# Side-chain edits in a minibinder against a Succinimonas heavy-metal-associated protein

A loop phenylalanine is the only aromatic residue at the binding site on this target, a heavy-metal-associated domain-containing protein from Succinimonas. The site also includes a largely nonpolar helix with two cysteines near its start. All structures and outcomes described here reflect a computational model's view of the interface, and none was measured in a laboratory.

Target sequence: MRCRFRIVGIDCPLCSLALARSLSGLKELSAVKMPFLGNTVDIETGLSPEELGKLLSGVSKRLHGQVEFIPLDPGEVRPV

Starting binder, 93 residues: RPYVDFELIDEREFYKFIYKLDRRAGEGFSEEDYKDIIEFLEEYIKEYEEKAEEAEDEEERREYERSIRILRRIIRKIKEYYRRRFGGEYYEQ

The predicted pose of the binder on its target:
Amino acid sequence: MRCRFRIVGIDCPLCSLALARSLSGLKELSAVKMPFLGNTVDIETGLSPEELGKLLSGVSKRLHGQVEFIPLDPGEVRPV
Amino acid sequence: RPYVDFELIDEREFYKFIYKLDRRAGEGFSEEDYKDIIEFLEEYIKEYEEKAEEAEDEEERREYERSIRILRRIIRKIKEYYRRRFGGEYYEQ
Repeated sequence: MRCRFRIVGIDCPLCSLALARSLSGLKELSAVKMPFLGNTVDIETGLSPEELGKLLSGVSKRLHGQVEFIPLDPGEVRPV
Repeated sequence: RPYVDFELIDEREFYKFIYKLDRRAGEGFSEEDYKDIIEFLEEYIKEYEEKAEEAEDEEERREYERSIRILRRIIRKIKEYYRRRFGGEYYEQ
């Protein structure tokens, strides 16, 4: 599955870097592409949309709820 | 090795980084978080150094070397904010 997200809540450059580091540690993601200090991310994964949503929610919690992931391709991420 | 694929980094990213950092330095981040971020960026420097050595032409090599210089400036700035916030010296492992 390939998904693209807009990242909301990155108003601090250290938050952007912490996010990139957190995503880099997730073995469930087969590929992650994120422009340096950018506000989008392109993810490839074998997870279901529900599992991916849960995983990203955990990332948001580690960043103190400051970051939200908004799907750019809603047809590829099922609404829950 | 870093799994997140960054694009090439130019001087504008450095000035954007400084502008944003002066407005808001990572409140809520621990000393360990700062150290982890610095180490994370140093991994990219190492990766870009390898790519610069493998580059097929001079323009590609120069782009990687530019990214390395910018990353080093960013790390230096993060260390400055670390000292301001925690009042101590940065310790390397």

In the starting design, binder F6, I9, L71 and I74 gathered around that phenylalanine, target F36. The backbone of binder D5 paired with target V32 and M34, and binder D36 formed a salt bridge with target R21. Mostly hydrophobic binder side chains covered the target helix from P13 to S24. Each round edited the best design so far and was compared with it.

## Round 1: I78L

As far as predicted binding went, I78L in helix 3 was roughly neutral. Isoleucine had packed against target L14, whereas leucine only grazed it. The two side chains share size and hydrophobicity, and the looser contact apparently mattered little. The starting design was retained.

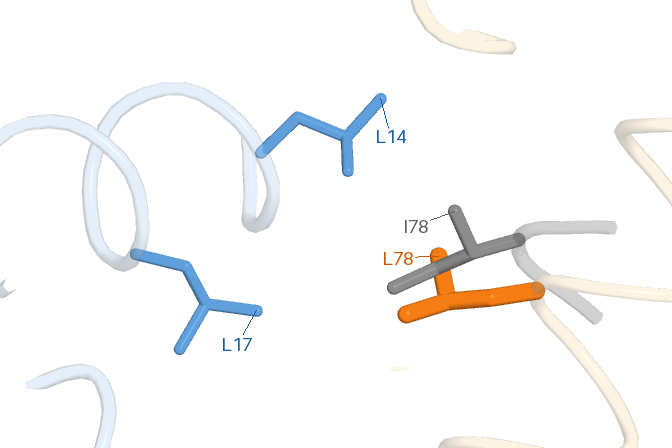
I78L beside target L14 and L17, with the old side chain in gray, the new one in orange and target residues in blue. Throughout, dashed lines are the polar contacts of just the one model drawn; the text follows the consensus of the predictions, so the two can differ.

## Round 2: K20M

Under K20M in helix 1, predicted affinity went up. Lysine had rested against target P13, while methionine reached both C12 and P13. Binder K16 also gained a hydrogen bond to the backbone of target L37. A flexible, uncharged side chain probably suited the nonpolar cysteine and proline surface better than a charged one. The edit was carried forward.

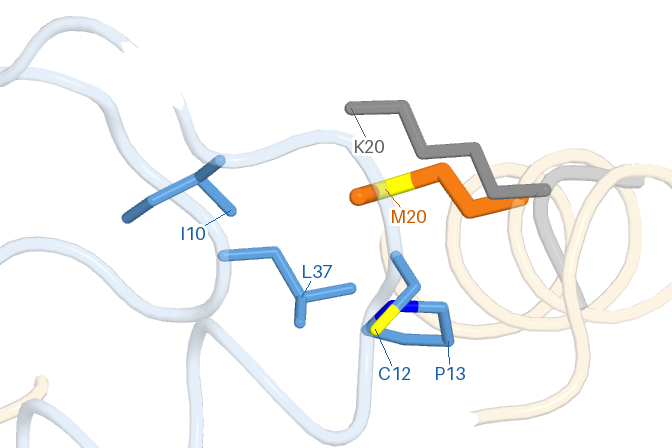
K20M with target I10, C12, P13 and L37.

## Round 3: F6L

In terms of modelled binding, F6L in the N-terminal loop made the binder far inferior to the best design so far. Phenylalanine had packed against target A20 and F36. Leucine gave up both contacts and made a backbone hydrogen bond with F36. Binder F17 gained contact with target F36, but binder L71 lost it, and binder F40 lost target S24. The ring seemed necessary to span the target's helix and loop, and F6 stayed.

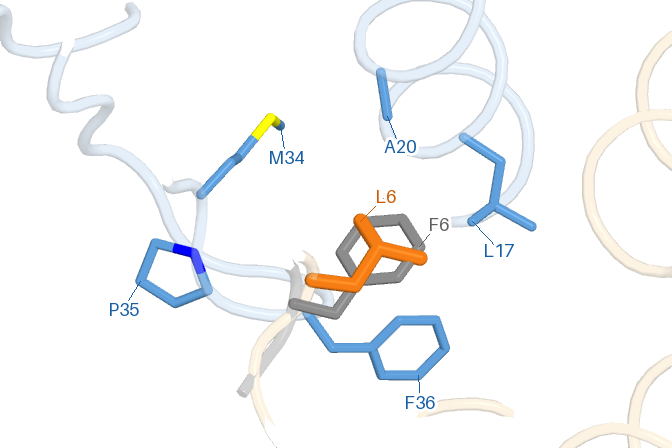
F6L among target L17, A20, M34, P35 and F36.

## Round 4: F17I

For binding the target, F17I in helix 1 was predicted to be strongly detrimental. Phenylalanine had lain against target P13 and L37. The edited binder could not be placed on the target with confidence, so its contacts could not be interpreted. A shorter, β-branched side chain may have been unable to fill the ring's space. The edit was dropped.

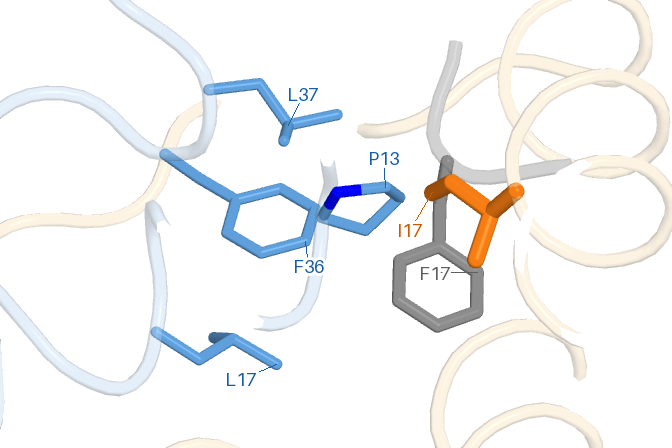
F17I with target P13, L17, F36 and L37.

## Round 5: R24N

With R24N, in the loop after helix 1, computed affinity rose. Arginine had formed a salt bridge with target D11 and packed against C12. Asparagine kept the C12 contact and met D11 through a hydrogen bond. A short polar side chain has less freedom to lose on binding, which may have outweighed the loss of the charge pair. R24N joined K20M in the best design so far.

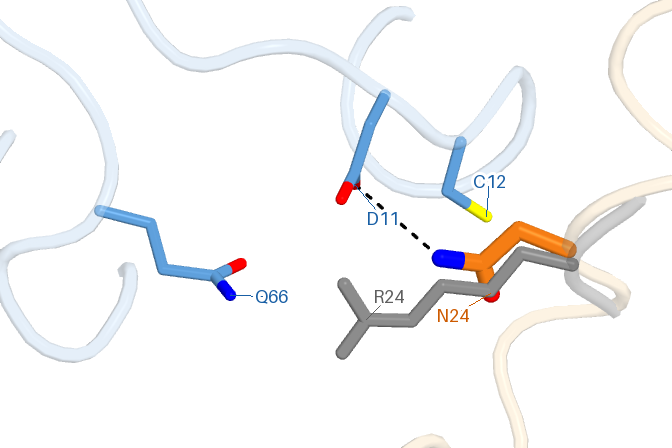
R24N near target D11, C12 and Q66.

## Round 6: F6L

Repeated with N24 in place, F6L left the binder inferior in predicted binding. This time leucine both packed against target F36 and made the backbone hydrogen bond, while binder E7 and L21 gained contacts with target P35 and L14, respectively. However, position 6 again lost target A20, and binder L71 again lost target F36. These recurring losses plausibly explained both results, and F6 was kept.

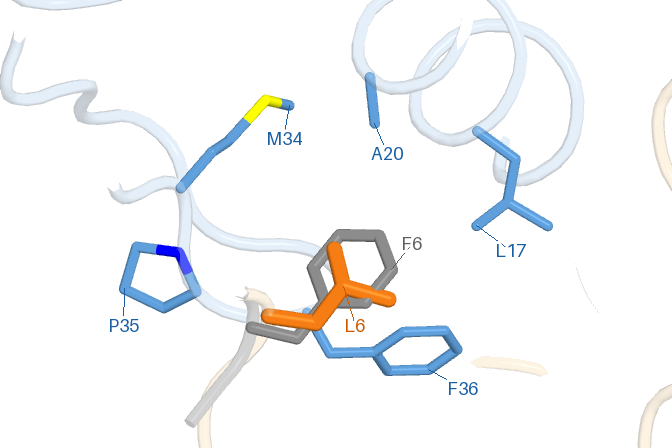
F6L alongside target L17, A20, M34, P35 and F36.

## Round 7: F17W

As far as modelled binding went, F17W was highly detrimental. Tryptophan retained target P13 and L37 and added F36, and binder E7 and L21 gained contacts too. Yet binder E13 lost target F36, and binder K16 lost both its packing and its hydrogen bond with target L37. The larger ring probably displaced its helix 1 neighbours. Together with F17I, this suggested a space closely matched to phenylalanine, which was retained.

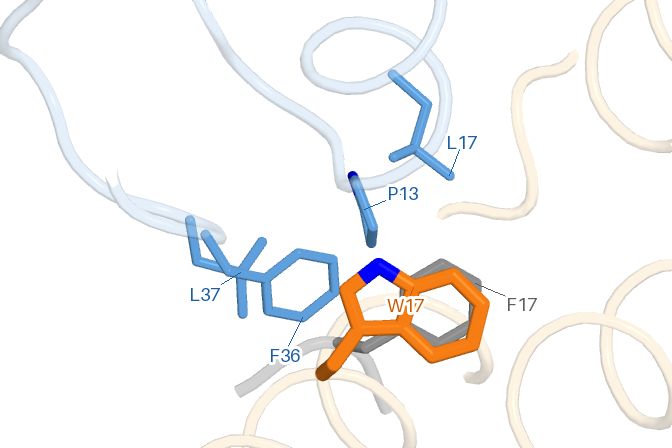
F17W with target P13, L17, F36 and L37.

## Round 8: M20E

Under M20E, predicted affinity went down. Glutamate still touched target P13 but no longer C12. Binder K16 stopped packing against target L37, although binder L21 gained target L14. Like the original lysine, glutamate placed a charge against a nonpolar patch, and the nearby target D11 may also have repelled it. Methionine stayed.

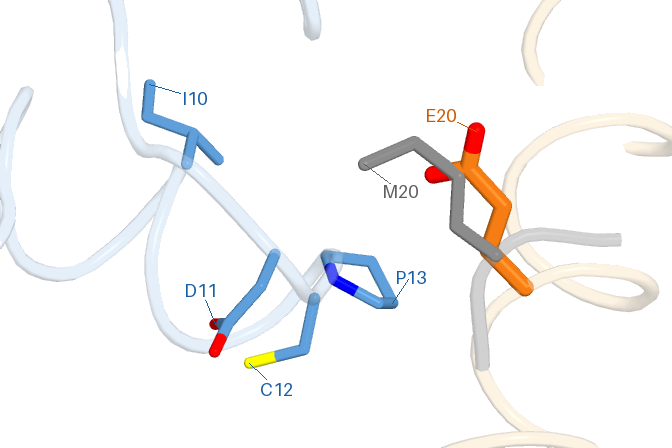
M20E beside target I10, D11, C12 and P13.

## Round 9: L71V

In terms of expected binding, L71V in helix 3 made the binder inferior to the best design so far. Leucine had helped enclose target F36, whereas valine made no consistent target contact. Being one carbon smaller, it probably fell short of the ring. The edit was discarded.

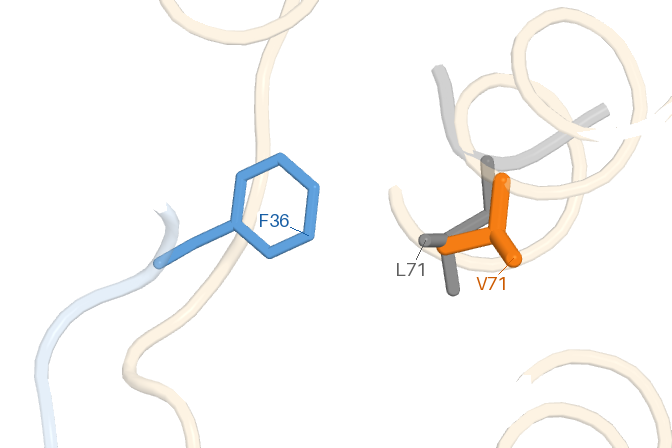
L71V and target F36.

## Round 10: R1G, A25P and F29L

Together, the loop edits R1G, A25P and F29L were beneficial for predicted binding. Glycine brushed target S24 through K27, where arginine had made no lasting contact. Proline, like alanine, only grazed target C12 and L14. Leucine kept phenylalanine's contacts with target L14 and C15 but not A18.

Elsewhere, binder F17 and L21 gained target L14 and binder N24 packed against target D11, while binder M20 lost target C12. The binder may have settled more closely around target L14, but no single edit could be credited. All three were carried forward.

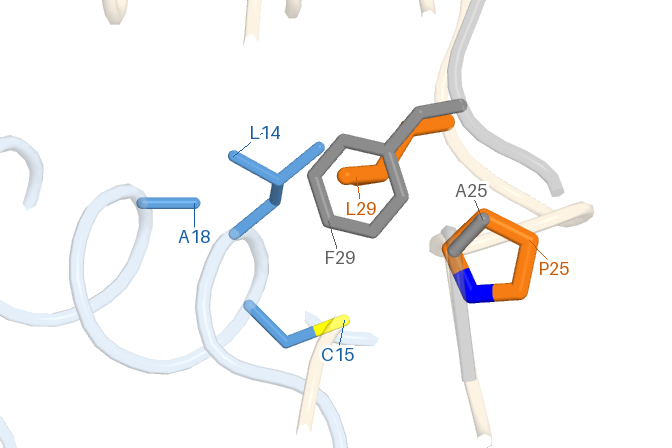
F29L and A25P with target L14, C15 and A18.

## Round 11: Y34W

With Y34W in helix 2, computed affinity fell. Both tyrosine and tryptophan packed against target L14, so the contacts did not explain the difference. The bulkier ring found no additional partner on the target, and Y34 was kept.

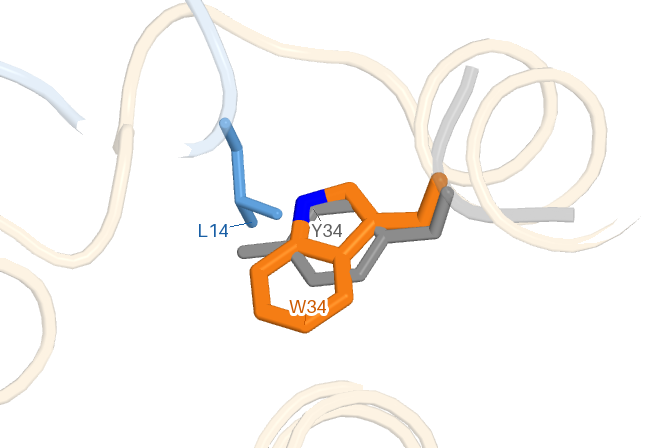
Y34W next to target L14.

## Round 12: L8P, K16R and D33M

The combination of L8P, K16R and D33M made the binder far inferior in predicted binding. Loop position 8 had no persistent target contact before or after. In helix 1, arginine preserved lysine's interactions with target L37 and added a hydrogen bond to the backbone of target F36. In helix 2, methionine lightly touched target A18, where aspartate had had no stable partner.

Binder N24, I37 and E43 also gained interactions, the last a salt bridge with target R21, while binder D5 lost its packing against target K33. These changes, mostly gains, did not account for the large decline. None of the edits was kept.

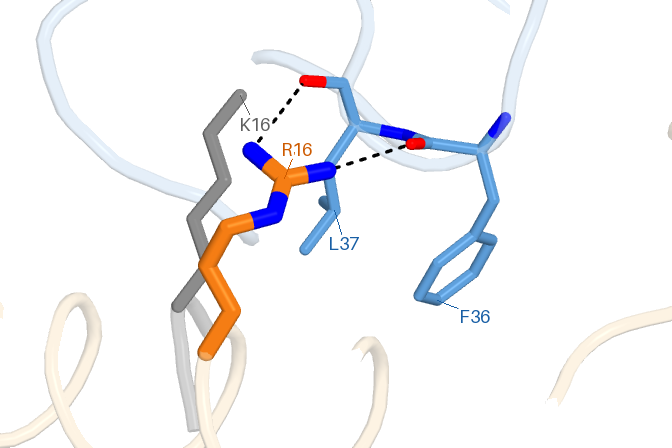
K16R with target F36 and L37.

## Round 13: F40Y

As far as predicted binding went, F40Y in helix 2 was detrimental. Either ring packed against target A20 and R21, but binder P2 lost its contact with target S24. The added hydroxyl may have been awkward to bury or may have nudged the binder's N-terminal loop. F40 remained.

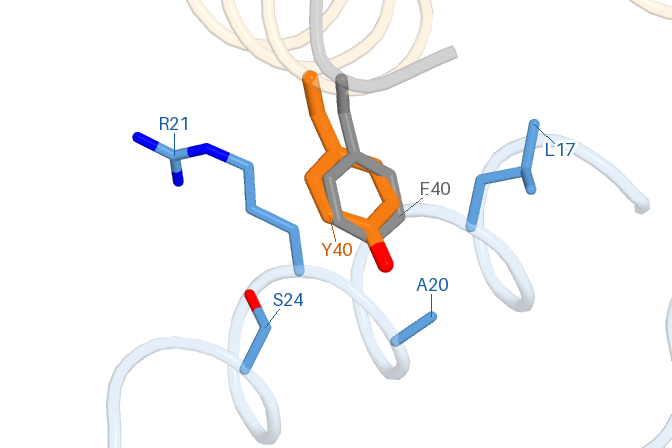
F40Y among target L17, A20, R21 and S24.

## Round 14: L8P

Under L8P alone, modelled affinity went down. Neither residue consistently touched the target, and the only change, a new contact between binder I37 and target A18, offered no explanation. Proline restricts the backbone and lacks an amide hydrogen, so it may have strained the loop carrying binder F6 and I9. The decline was smaller than in round 12, suggesting that L8P accounted for only part of that result. L8 was retained.

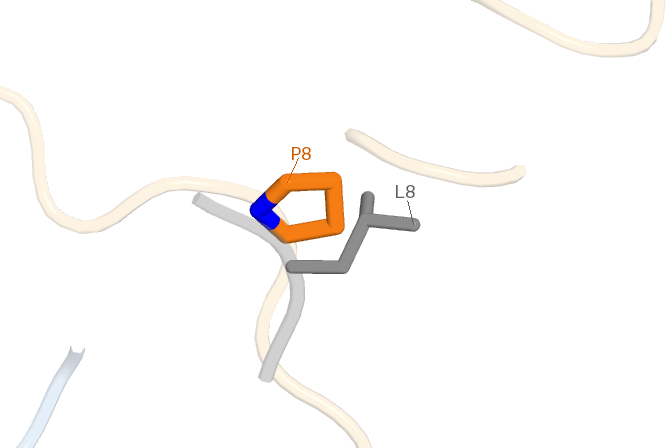
L8P, with no target residue close enough to be drawn.

## Round 15: G1N, F6Y and L41I

In terms of computed binding, G1N, F6Y and L41I left the binder far inferior to the best design so far. Asparagine lost glycine's light contacts with target S24 through K27. Tyrosine packed against target P35 and F36, but lacked the A20 contact and the F36 backbone hydrogen bond that phenylalanine by then made. In helix 2, isoleucine only skimmed target L17, against which leucine had packed.

Binder I37 gained target A18, and binder N24 stopped packing against target D11. Losing A20 at position 6 echoed F6L, although the three edits' effects could not be separated. All were dropped.

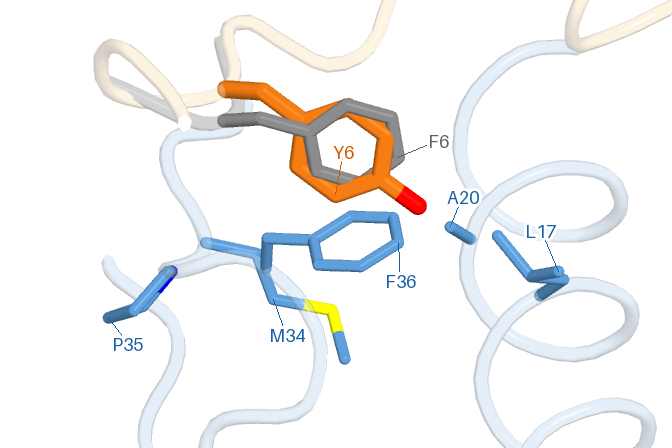
F6Y with target L17, A20, M34, P35 and F36.

## Round 16: M20R

For binding the target, M20R was predicted to be detrimental. Arginine kept methionine's contact with target P13 and added a hydrogen bond to the backbone of target L37. Binder I37 gained target A18, but binder N24 lost its hydrogen bond to target D11. Methionine had now outperformed lysine, glutamate and arginine, which suggested that charge of either sign was unwelcome here. M20 stayed.

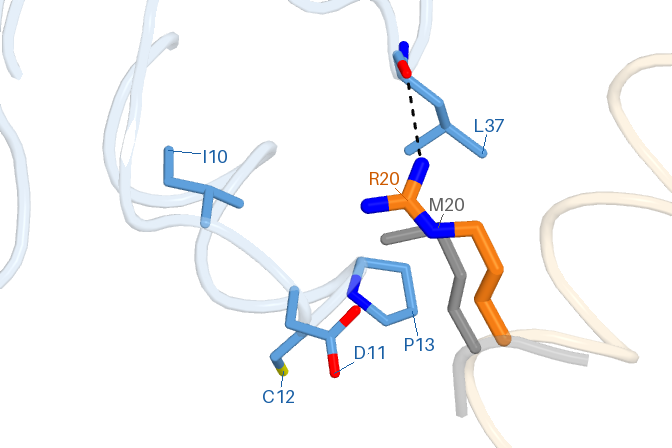
M20R near target D11, C12, P13 and L37.

## Round 17: P2I, F17H and L29M

Under P2I, F17H and L29M, predicted affinity dropped sharply. In the N-terminal loop, isoleucine kept target S24 and V32 but lost the target's L29. Histidine held only target P13, where phenylalanine had also reached L14 and L37. Methionine at binder position 29 preserved the contacts with target L14 and C15.

Binder D5 lost its backbone bond with target M34, and binder F6 and E13 lost target A20 and F36, respectively, while binder I37 gained target A18. A penalty for the smaller, more polar histidine would fit the earlier results at position 17, but that edit was not tested alone. The set was discarded.

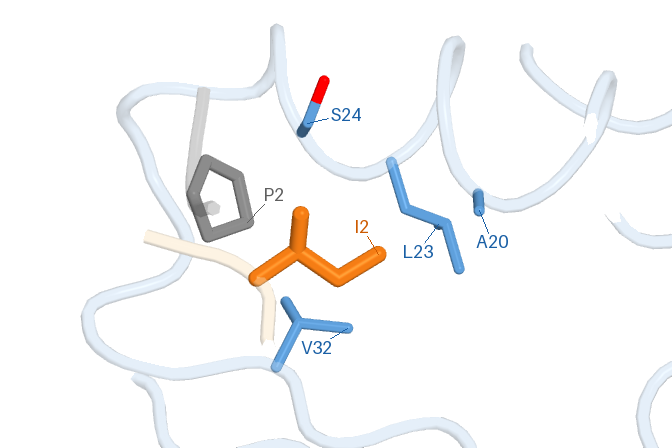
P2I with target A20, L23, S24 and V32, the old binder laid onto the new pose.

## The final design

The best design overall emerged in round 10 and carried R1G, K20M, R24N, A25P and F29L. Its interface was modelled with confidence, and its predicted binding was far better than that of the starting design.

Final binder: GPYVDFELIDEREFYKFIYMLDRNPGEGLSEEDYKDIIEFLEEYIKEYEEKAEEAEDEEERREYERSIRILRRIIRKIKEYYRRRFGGEYYEQ

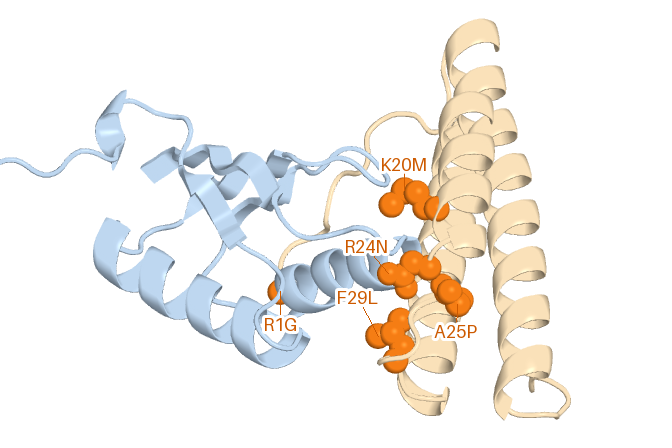
The whole final complex, with the target in pale blue, the binder in pale orange and side chains that differ from the start as orange spheres.

## What this target wants from a binder

The predictions favored closely fitted hydrophobic packing around target F36 and along the target helix. On the binder, that meant phenylalanine at 6 to span target A20 and F36, phenylalanine at 17 to join target P13, L14 and L37, and leucine at 71 to reach target F36. Phenylalanine was preferred to tyrosine at 40, and tyrosine to tryptophan at 34, whereas position 78 accepted isoleucine or leucine.

Near target D11, C12 and P13, the predictions favored uncharged binder residues: methionine at 20 for packing and asparagine at 24 for hydrogen bonding. Binder G1, P25 and L29 were supported only as a group. The backbone pairing of binder D5 and the salt bridge from binder D36 to target R21 were present in both the starting and final designs, though neither position was edited.

The modelled results argued against resizing the rings at 6 and 17, shortening the side chain at 71, placing a charge at 20 or putting proline at 8. Several unfavorable variants gained hydrogen bonds or a salt bridge, so preserving the existing fit appeared to matter more than adding contacts.